Side-chain requirements of a minibinder against a barstar domain-containing protein

A protein surface that mixes carboxylates, exposed backbone and nonpolar side chains poses a difficult chemical problem. Its polar groups are already well served by water, so a binder must replace the interactions it displaces while also fitting the nonpolar groups beside them. The site considered here, on a barstar (barnase inhibitor) domain-containing protein, is of this kind: its helices carry acidic residues, and its loops present a tryptophan, an isoleucine and several glycines.

The target sequence is: MTELRVDLRGRRIETMKDFWDALDEPCGLPGWFGRNLDAWSDTIDTRGISEVIDSHDTLVIHVDARGLFAGNGWEARLLAETFDGDVNRLCVHPVA

The starting design, a minibinder of 78 residues, is: MKEVEKMLKVAEKRGMLTKEEVEEIKEEIKKNPSLILEIRRAYKEGNFDLIKKMAANPLVDKLIRVLFYYGGPNFLLQ

In silico complex, binder last:
Amino acid sequence: MTELRVDLRGRRIETMKDFWDALDEPCGLPGWFGRNLDAWSDTIDTRGISEVIDSHDTLVIHVDARGLFAGNGWEARLLAETFDGDVNRLCVHPVA
Amino acid sequence: MKEVEKMLKVAEKRGMLTKEEVEEIKEEIKKNPSLILEIRRAYKEGNFDLIKKMAANPLVDKLIRVLFYYGGPNFLLQ
Repeated sequence: MTELRVDLRGRRIETMKDFWDALDEPCGLPGWFGRNLDAWSDTIDTRGISEVIDSHDTLVIHVDARGLFAGNGWEARLLAETFDGDVNRLCVHPVA
Repeated sequence: MKEVEKMLKVAEKRGMLTKEEVEEIKEEIKKNPSLILEIRRAYKEGNFDLIKKMAANPLVDKLIRVLFYYGGPNFLLQ
């Protein structure tokens, strides 16, 4: 069982664009990737879009609870809902 | 073309398209090799009346929906 670990802690992520920019390389997102939550959900659940993600059994993304993830922003909430918490996990880390 | 085939395969896998529909769409693309370029051009020009006309063909409609869903501007503005 292999895990794709994407650690974005320490990065300034203020918008969904920043989030997608940060994921492009470590998640092997193709240049044509649509950068929307439906396409993202299919990328991690249905699969068949990223060879990098598909070559791993699970995915975990680590972010700081700041910027985009600082509060109850609706975009961050919808993004979090795409992760099942088992195969695909988004870990939001409290900051001091 | 590899990109479109990936999108169609994922659409099939999630149940948006049947296997038969995917093969029919692939055959339609073979018959009209400029189809993807025509869709892109119409999108770039903001000619959504033309996109609607193209979508009168049910297979082209489904293709357009797949391209917008998985690719959006990143694919269509290429």

All structures and binding outcomes described here are computed predictions, with no measurement behind them. In the starting model, Glu3, Lys6 and Met7 of the binder's first helix lie against the target's Trp32. Further along that helix, Val10 meets the target's Thr46, Gly48 and Ile49, Lys13 hydrogen-bonds to the backbone of Thr46, and Arg14 pairs with the target's Asp42. Tyr69 and Tyr70 of the binder's fifth helix face the target around Asn36, Asp38 and Asp42, while Asn74 and Phe75 of the sixth return to Trp32. Every mutation is in the binder, and each mutant is made from, and compared with, the best design so far.

1. Phenylalanine in place of Gly71, together with aspartate in place of Asn74, is flagged for a possible large loss of predicted affinity. Gly71, in a binder loop, grazes the target's Trp32, Phe33 and Gly34, while Asn74 rests on Trp32 and hydrogen-bonds to the backbone of Phe33. The mutant cannot be placed reliably on the target. Either the ring's bulk or the new charge could be responsible.

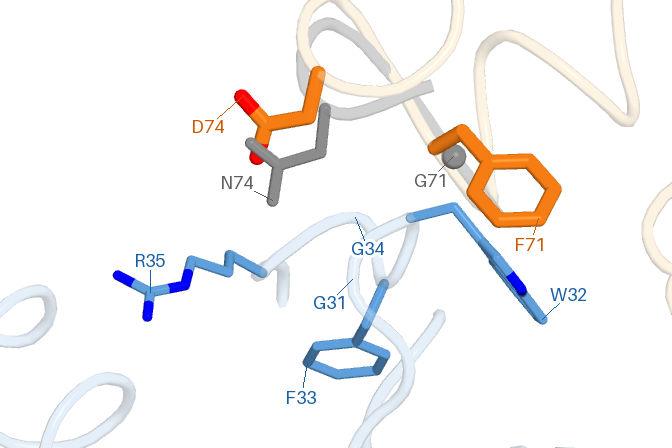
Phenylalanine in place of Gly71 and aspartate in place of Asn74 are overlaid on the earlier pose, with old side chains gray, new ones orange and target residues Gly31 to Arg35 blue. Each close-up shows one of several predicted models, with close polar atoms joined by dashes; the text follows the consensus of the predictions, so the two can differ.

2. The mutant with tryptophan in place of Val10 is dropped, as it is predicted to bind far worse. Valine in the first helix fits against the target's Thr46, Gly48 and Ile49, whereas tryptophan yields no dependable model of the complex. An indole is probably too large for a position so close to the target's backbone.

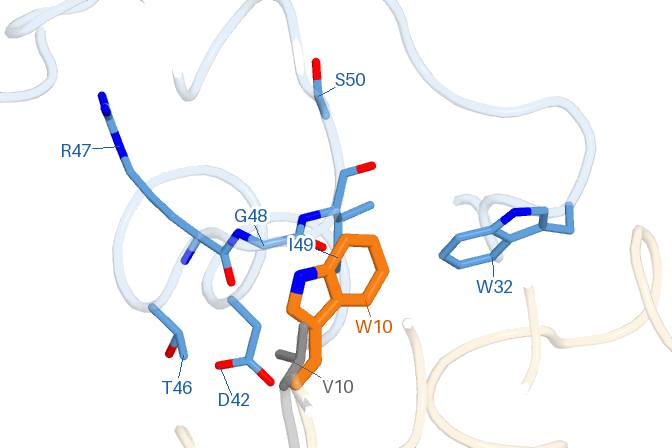
Tryptophan in place of Val10 is overlaid on the earlier pose near the target's Trp32, Asp42 and Thr46 to Ser50.

3. There is reason to expect that lysine in place of Arg14 makes binding stronger. Both residues reach from the first helix to lie against the target's Asp42 and form a salt bridge with it, so the contacts do not explain the gain. Lysine's compact ammonium group may simply fit better than the broad guanidinium. This mutant becomes the best design so far.

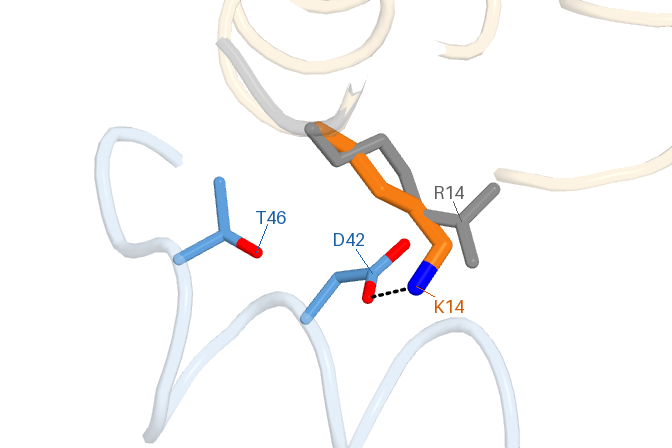
Lysine in place of Arg14 is shown with the target's Asp42 and Thr46.

4. With glutamate in place of Leu50 and phenylalanine in place of Gly71, predicted binding deteriorates sharply. The binder's Leu50, in the fourth helix, has no persistent contact with the target, and Gly71 only brushes the target's Trp32 loop. No credible pose emerges for the mutant. Phenylalanine again falls under suspicion of crowding that loop, although a charge in place of leucine might also disturb the binder's own fold.

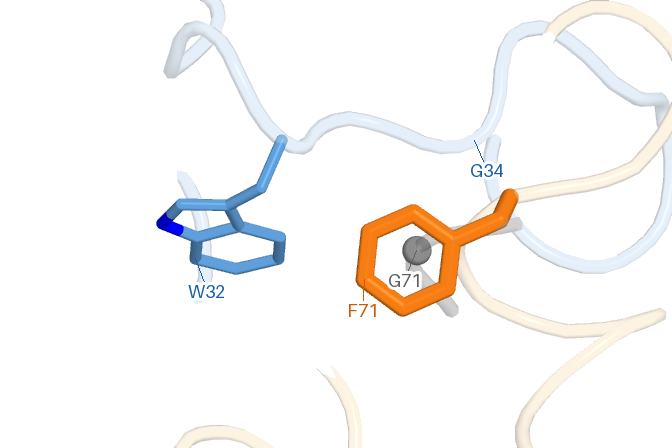
Phenylalanine in place of Gly71 is shown beside the target's Trp32 and Gly34.

5. The verdict on arginine in place of Lys14 with aspartate in place of Asn74 is much poorer predicted binding. Lys14 pairs with the target's Asp42 and Asn74 engages its Trp32 and Phe33, but the mutant's position is uncertain. Since arginine supports a defined complex in the starting design, which differs from this mutant only at position 74, aspartate is the likely main cause.

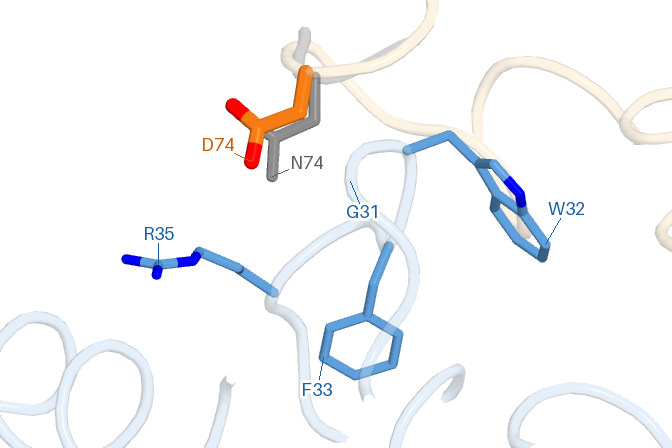
Aspartate in place of Asn74 is overlaid on the earlier pose near the target's Gly31, Trp32, Phe33 and Arg35.

6. Leucine in place of both Glu3 and Val10 is flagged for a possible steep fall in computed affinity. In the first helix, Glu3 touches the target's Trp32 and Val10 meets its Thr46, Gly48 and Ile49. With the leucines, no trustworthy arrangement is found. Added hydrophobicity seems not to compensate for altered shape, though the two mutations cannot be judged separately.

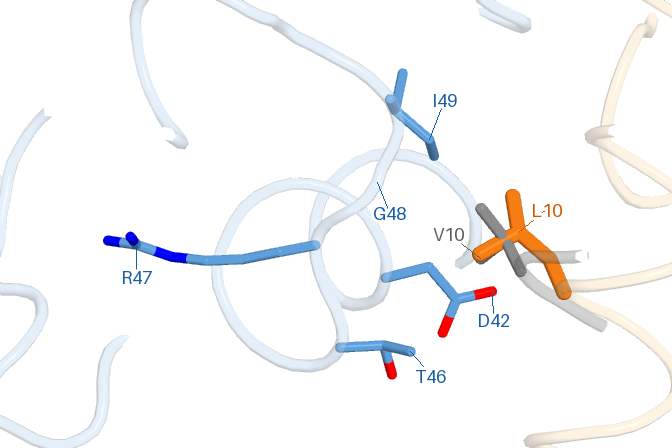
Leucine in place of Val10 is shown with the target's Asp42 and Thr46 to Ile49.

7. Alanine in place of Gly71 can be expected to make binding much weaker. Like glycine, alanine only skims the target's Trp32 and Gly34, but its neighbours rearrange. The binder's Gly72 gains a backbone hydrogen bond with Trp32, while Asn74 loses both its contact with that residue and its bond to the target's Phe33. The methyl group apparently shifts the binder loop, and leaving Asn74 without a partner may cost more than the new bond returns.

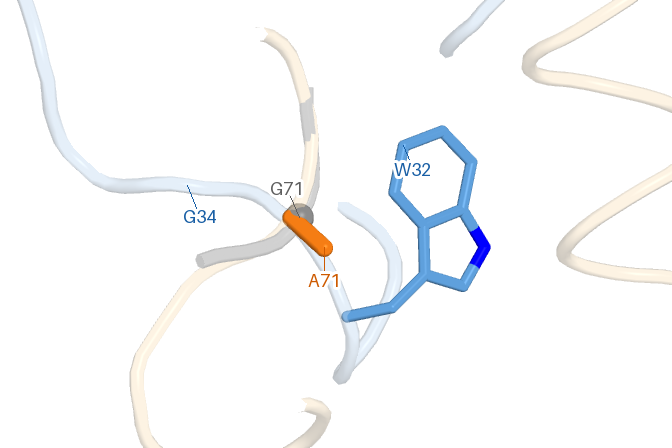
Alanine in place of Gly71 is shown beside the target's Trp32 and Gly34.

8. With glutamine in place of Lys14 and lysine in place of Tyr69, modelled binding deteriorates greatly. Gln14 still touches the target's Asp42, but exchanges the salt bridge for a hydrogen bond to the target's Thr46. In the fifth helix, Lys69 retains tyrosine's backbone bond to the target's Asn36 and its contact with Asp38, and adds a salt bridge to Asp42. One reading is that this new ion pair cannot replace the one from position 14, but neither mutation is isolated.

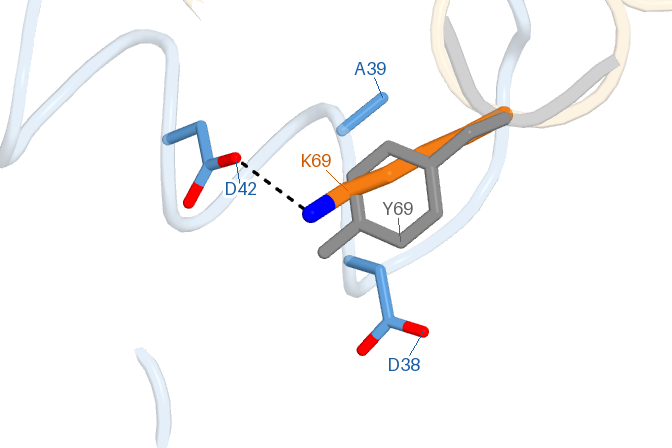
Lysine in place of Tyr69 is shown with the target's Asp38, Ala39 and Asp42.

9. The conclusion on aspartate in place of Asn74, now alone, is far poorer predicted binding. Asparagine lies on the target's Trp32 and bonds to the backbone of Phe33, whereas aspartate gives no reliable complex. The two are nearly the same size, but a carboxylate cannot donate a hydrogen bond to a backbone carbonyl and is costly to strip of water. This plausibly explains the loss, and could suffice for both earlier mutants containing Asp74.

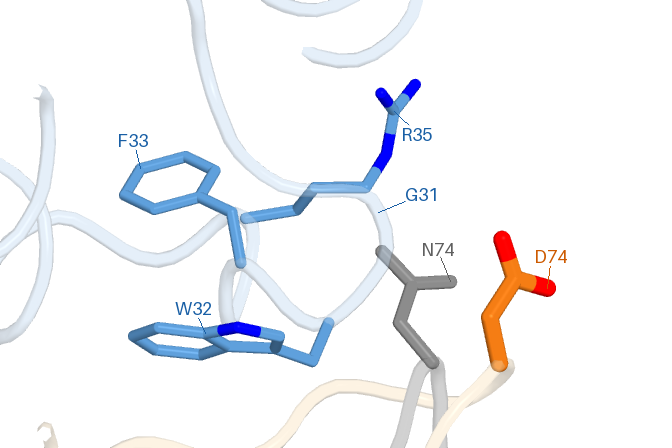
Aspartate in place of Asn74 is shown with the target's Gly31, Trp32, Phe33 and Arg35.

10. Serine in place of Val10 is flagged for a possible large drop in predicted affinity. Valine's contacts with the target's Thr46, Gly48 and Ile49 disappear, and the binder adopts a different pose in which serine has no lasting partner. Taken with the tryptophan mutant, this suggests that a compact nonpolar side chain helps to seat the first helix.

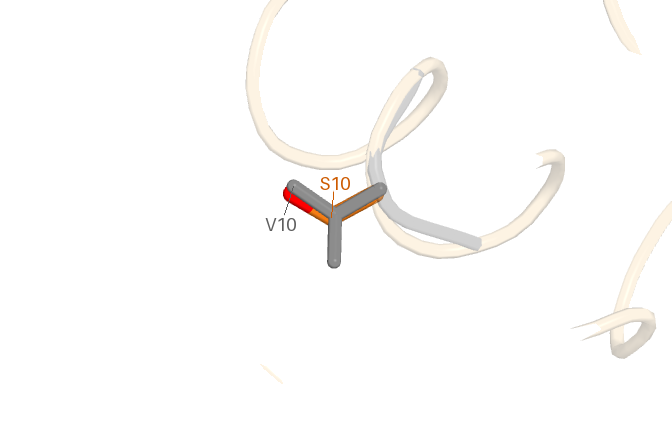
Serine in place of Val10 is shown with the earlier binder overlaid on the mutant's pose and no target residue near enough to draw.

11. The mutant with arginine in place of Tyr69 and serine in place of Gly71 is kept, as it is predicted to bind better. Arg69 preserves the backbone bond to the target's Asn36 and the contact with Asp38, and adds salt bridges to Asp38 and Asp42. Ser71, like glycine, only grazes the target's Trp32 loop. Nearby, the binder's Tyr70 leaves the target's Ala39, and Gly72 gains a backbone bond with Trp32. Asn74 releases Trp32 and Phe33, as in the alanine mutant, but now finds the backbone of the target's Gly31. A guanidinium spanning neighbouring carboxylates is an attractive explanation, although the rearranged loop may contribute. Both mutations are carried forward with Lys14.

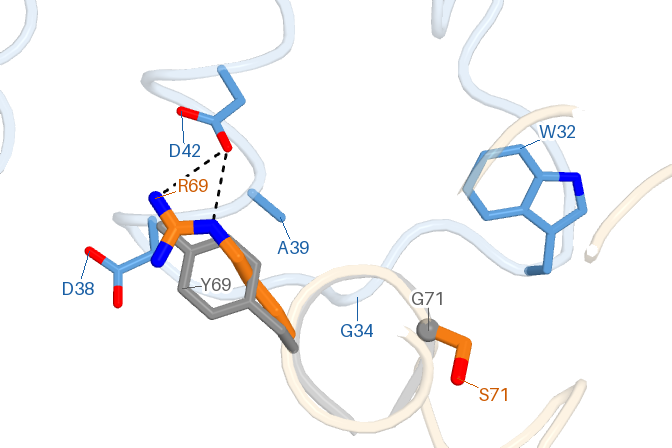
Arginine in place of Tyr69 and serine in place of Gly71 are shown with the target's Trp32, Gly34, Asp38, Ala39 and Asp42.

12. There is reason to expect that methionine in place of Arg69 makes binding far weaker. Arginine pairs with the target's Asp38 and Asp42, while methionine leaves the binder without a well-defined placement. Because methionine is also long and flexible, the result points to arginine's charged, hydrogen-bonding tip as the important feature.

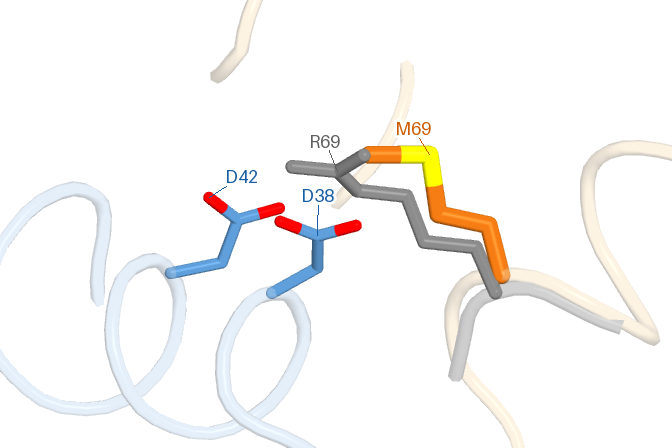
Methionine in place of Arg69 is overlaid on the earlier pose near the target's Asp38 and Asp42.

13. With serine in place of Val10, this time alongside Arg69 and Ser71, computed binding again deteriorates severely. Valine sits against the target's Gly48 and Ile49, and with serine no convincing pose is obtained. The added salt bridges apparently do not make this nonpolar contact dispensable.

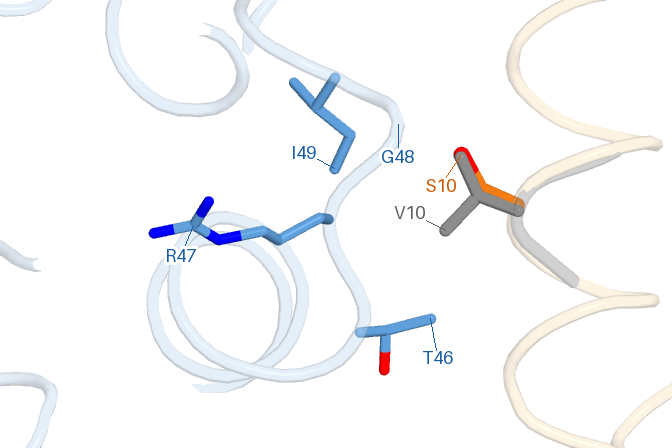
Serine in place of Val10 is overlaid on the earlier pose near the target's Thr46 to Ile49.

14. The verdict on threonine in place of Arg69 is much poorer predicted binding. The hydrogen bond to the target's Asn36 survives, since it comes from the binder's backbone, but the packing against Asp38 and the salt bridges to Asp38 and Asp42 are gone. Threonine is short and neutral, and presumably lacks both the reach and the charge to engage these carboxylates.

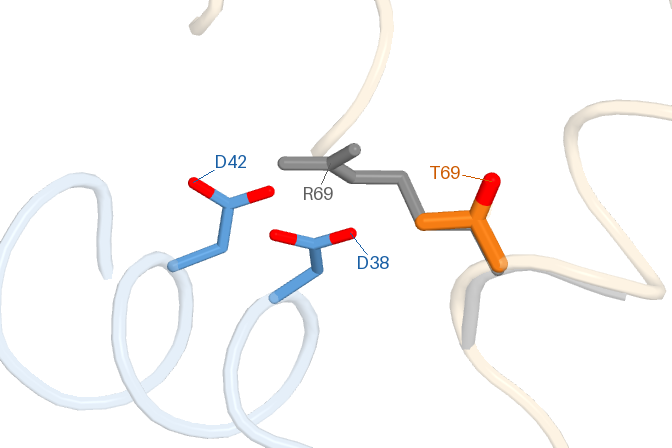
Threonine in place of Arg69 is shown with the target's Asp38 and Asp42.

15. Histidine in place of Lys14 is flagged for a possible major loss of modelled affinity. Lysine forms an ion pair with the target's Asp42, whereas the histidine mutant cannot be positioned with any certainty. Histidine is shorter, stiffer and mostly uncharged at neutral pH, so it probably cannot supply what both lysine and arginine offer here.

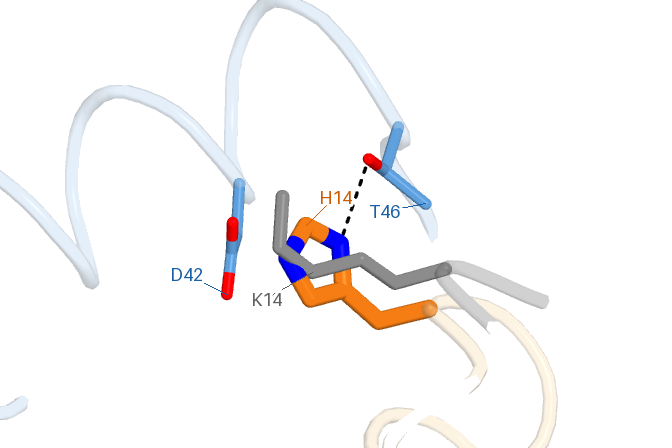
Histidine in place of Lys14 is shown with the target's Asp42 and Thr46.

16. The mutant with lysine in place of Arg40 and asparagine in place of Asp61 is retained, with better predicted binding. These positions, in the binder's third and fifth helices, make no sustained contact with the target before or after, so the interface offers no direct explanation. Removing a negative charge may favor association with an acidic surface, or the binder's fold may benefit. Neither mutation can be credited alone, and both enter the best design so far.

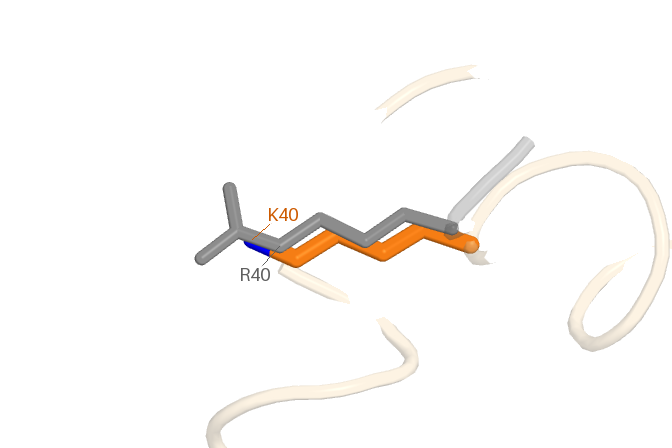
Lysine in place of Arg40 is shown with no target residue near enough to draw.

17. Asparagine in place of Lys14, with tyrosine in place of Arg69, can be expected to make binding far weaker. The pair removes the positive charges that meet the target's Asp38 and Asp42, and no reliable complex remains. Tyr69 is compatible with a defined pose in earlier designs that have a cation at position 14, so neutralizing both positions may be especially damaging.

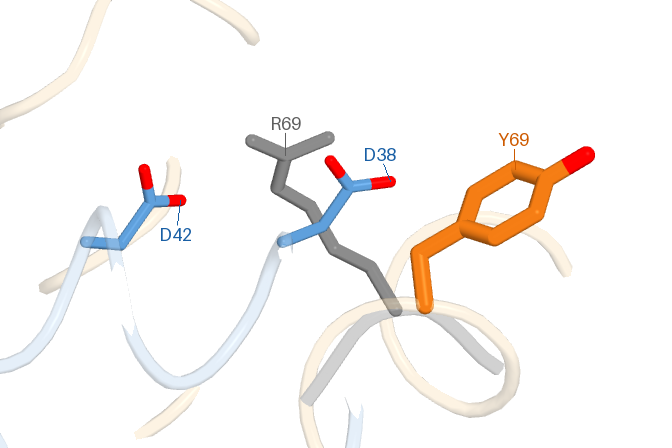
Tyrosine in place of Arg69 is overlaid on the earlier pose near the target's Asp38 and Asp42.

18. With serine in place of Met7 and histidine in place of Arg69, predicted binding deteriorates sharply. Met7 in the first helix lies against the target's Trp32 and Arg69 bridges its Asp38 and Asp42, but the mutant has no settled orientation. Serine offers the indole little nonpolar surface and histidine is a poor substitute for a long cation, so either or both may account for the loss.

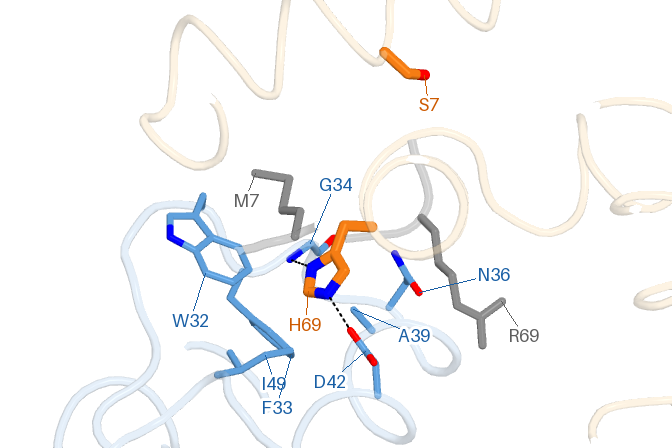
Serine in place of Met7 and histidine in place of Arg69 are shown with target residues including Trp32, Asn36, Asp42 and Ile49.

19. The conclusion on leucine in place of Gly72 is poorer predicted binding, though the loss is milder than the others. This binder loop position trades its backbone hydrogen bond with the target's Trp32 for one to Asn36, and the binder's Asn74 loses its bond to the target's Gly31. Glycine may allow a backbone conformation that leucine disfavors, and it is retained.

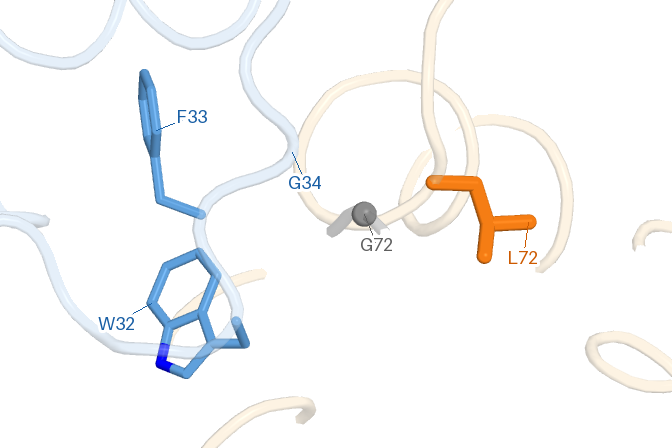
Leucine in place of Gly72 is shown with the target's Trp32, Phe33 and Gly34.

The best design overall is mutant 16, which has a confidently modelled interface and is predicted to bind far better than the starting design. It carries lysine in place of Arg14 and of Arg40, asparagine in place of Asp61, arginine in place of Tyr69 and serine in place of Gly71.

Its sequence is: MKEVEKMLKVAEKKGMLTKEEVEEIKEEIKKNPSLILEIKRAYKEGNFDLIKKMAANPLVNKLIRVLFRYSGPNFLLQ

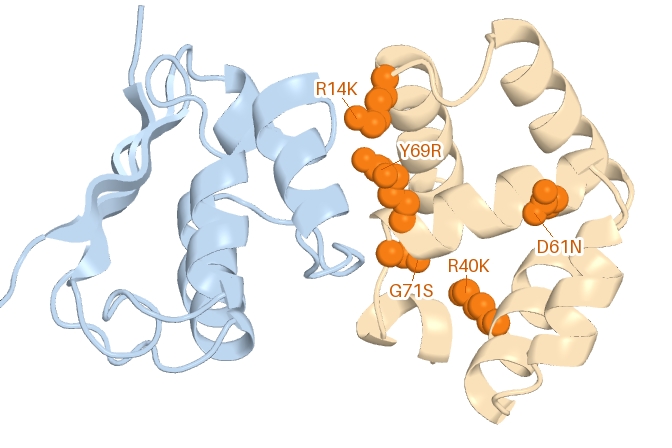
The whole final complex is shown with the target pale blue, the binder pale orange and the side chains that differ from the start as orange spheres.

The predictions favor a binder that meets the target's Asp38 and Asp42 with long cationic side chains, best supplied here by lysine at position 14 and arginine at position 69. They also favor a compact nonpolar residue, valine, at position 10 against the target's Gly48 and Ile49. The binder's Glu3, Lys6, Met7 and Phe75 surround the target's Trp32, Lys13 bonds to the backbone of the target's Thr46, and Tyr70 engages the target's Gly34, Asp42 and Ile49. These contacts appear in both the starting and final models, although none of these residues is varied alone.

Along the target's Trp32 loop, the predictions favor small residues and hydrogen bonds to the backbone: serine or glycine at binder position 71, glycine at 72 and a neutral amide at 74. They count against aspartate at 74, alanine at 71 and leucine at 72, against tryptophan or serine at 10, and against giving up the positive charge at 14 or 69. Phenylalanine at 71, leucine at 3 or 10 and serine at 7 also warrant caution, although each appears only alongside another mutation.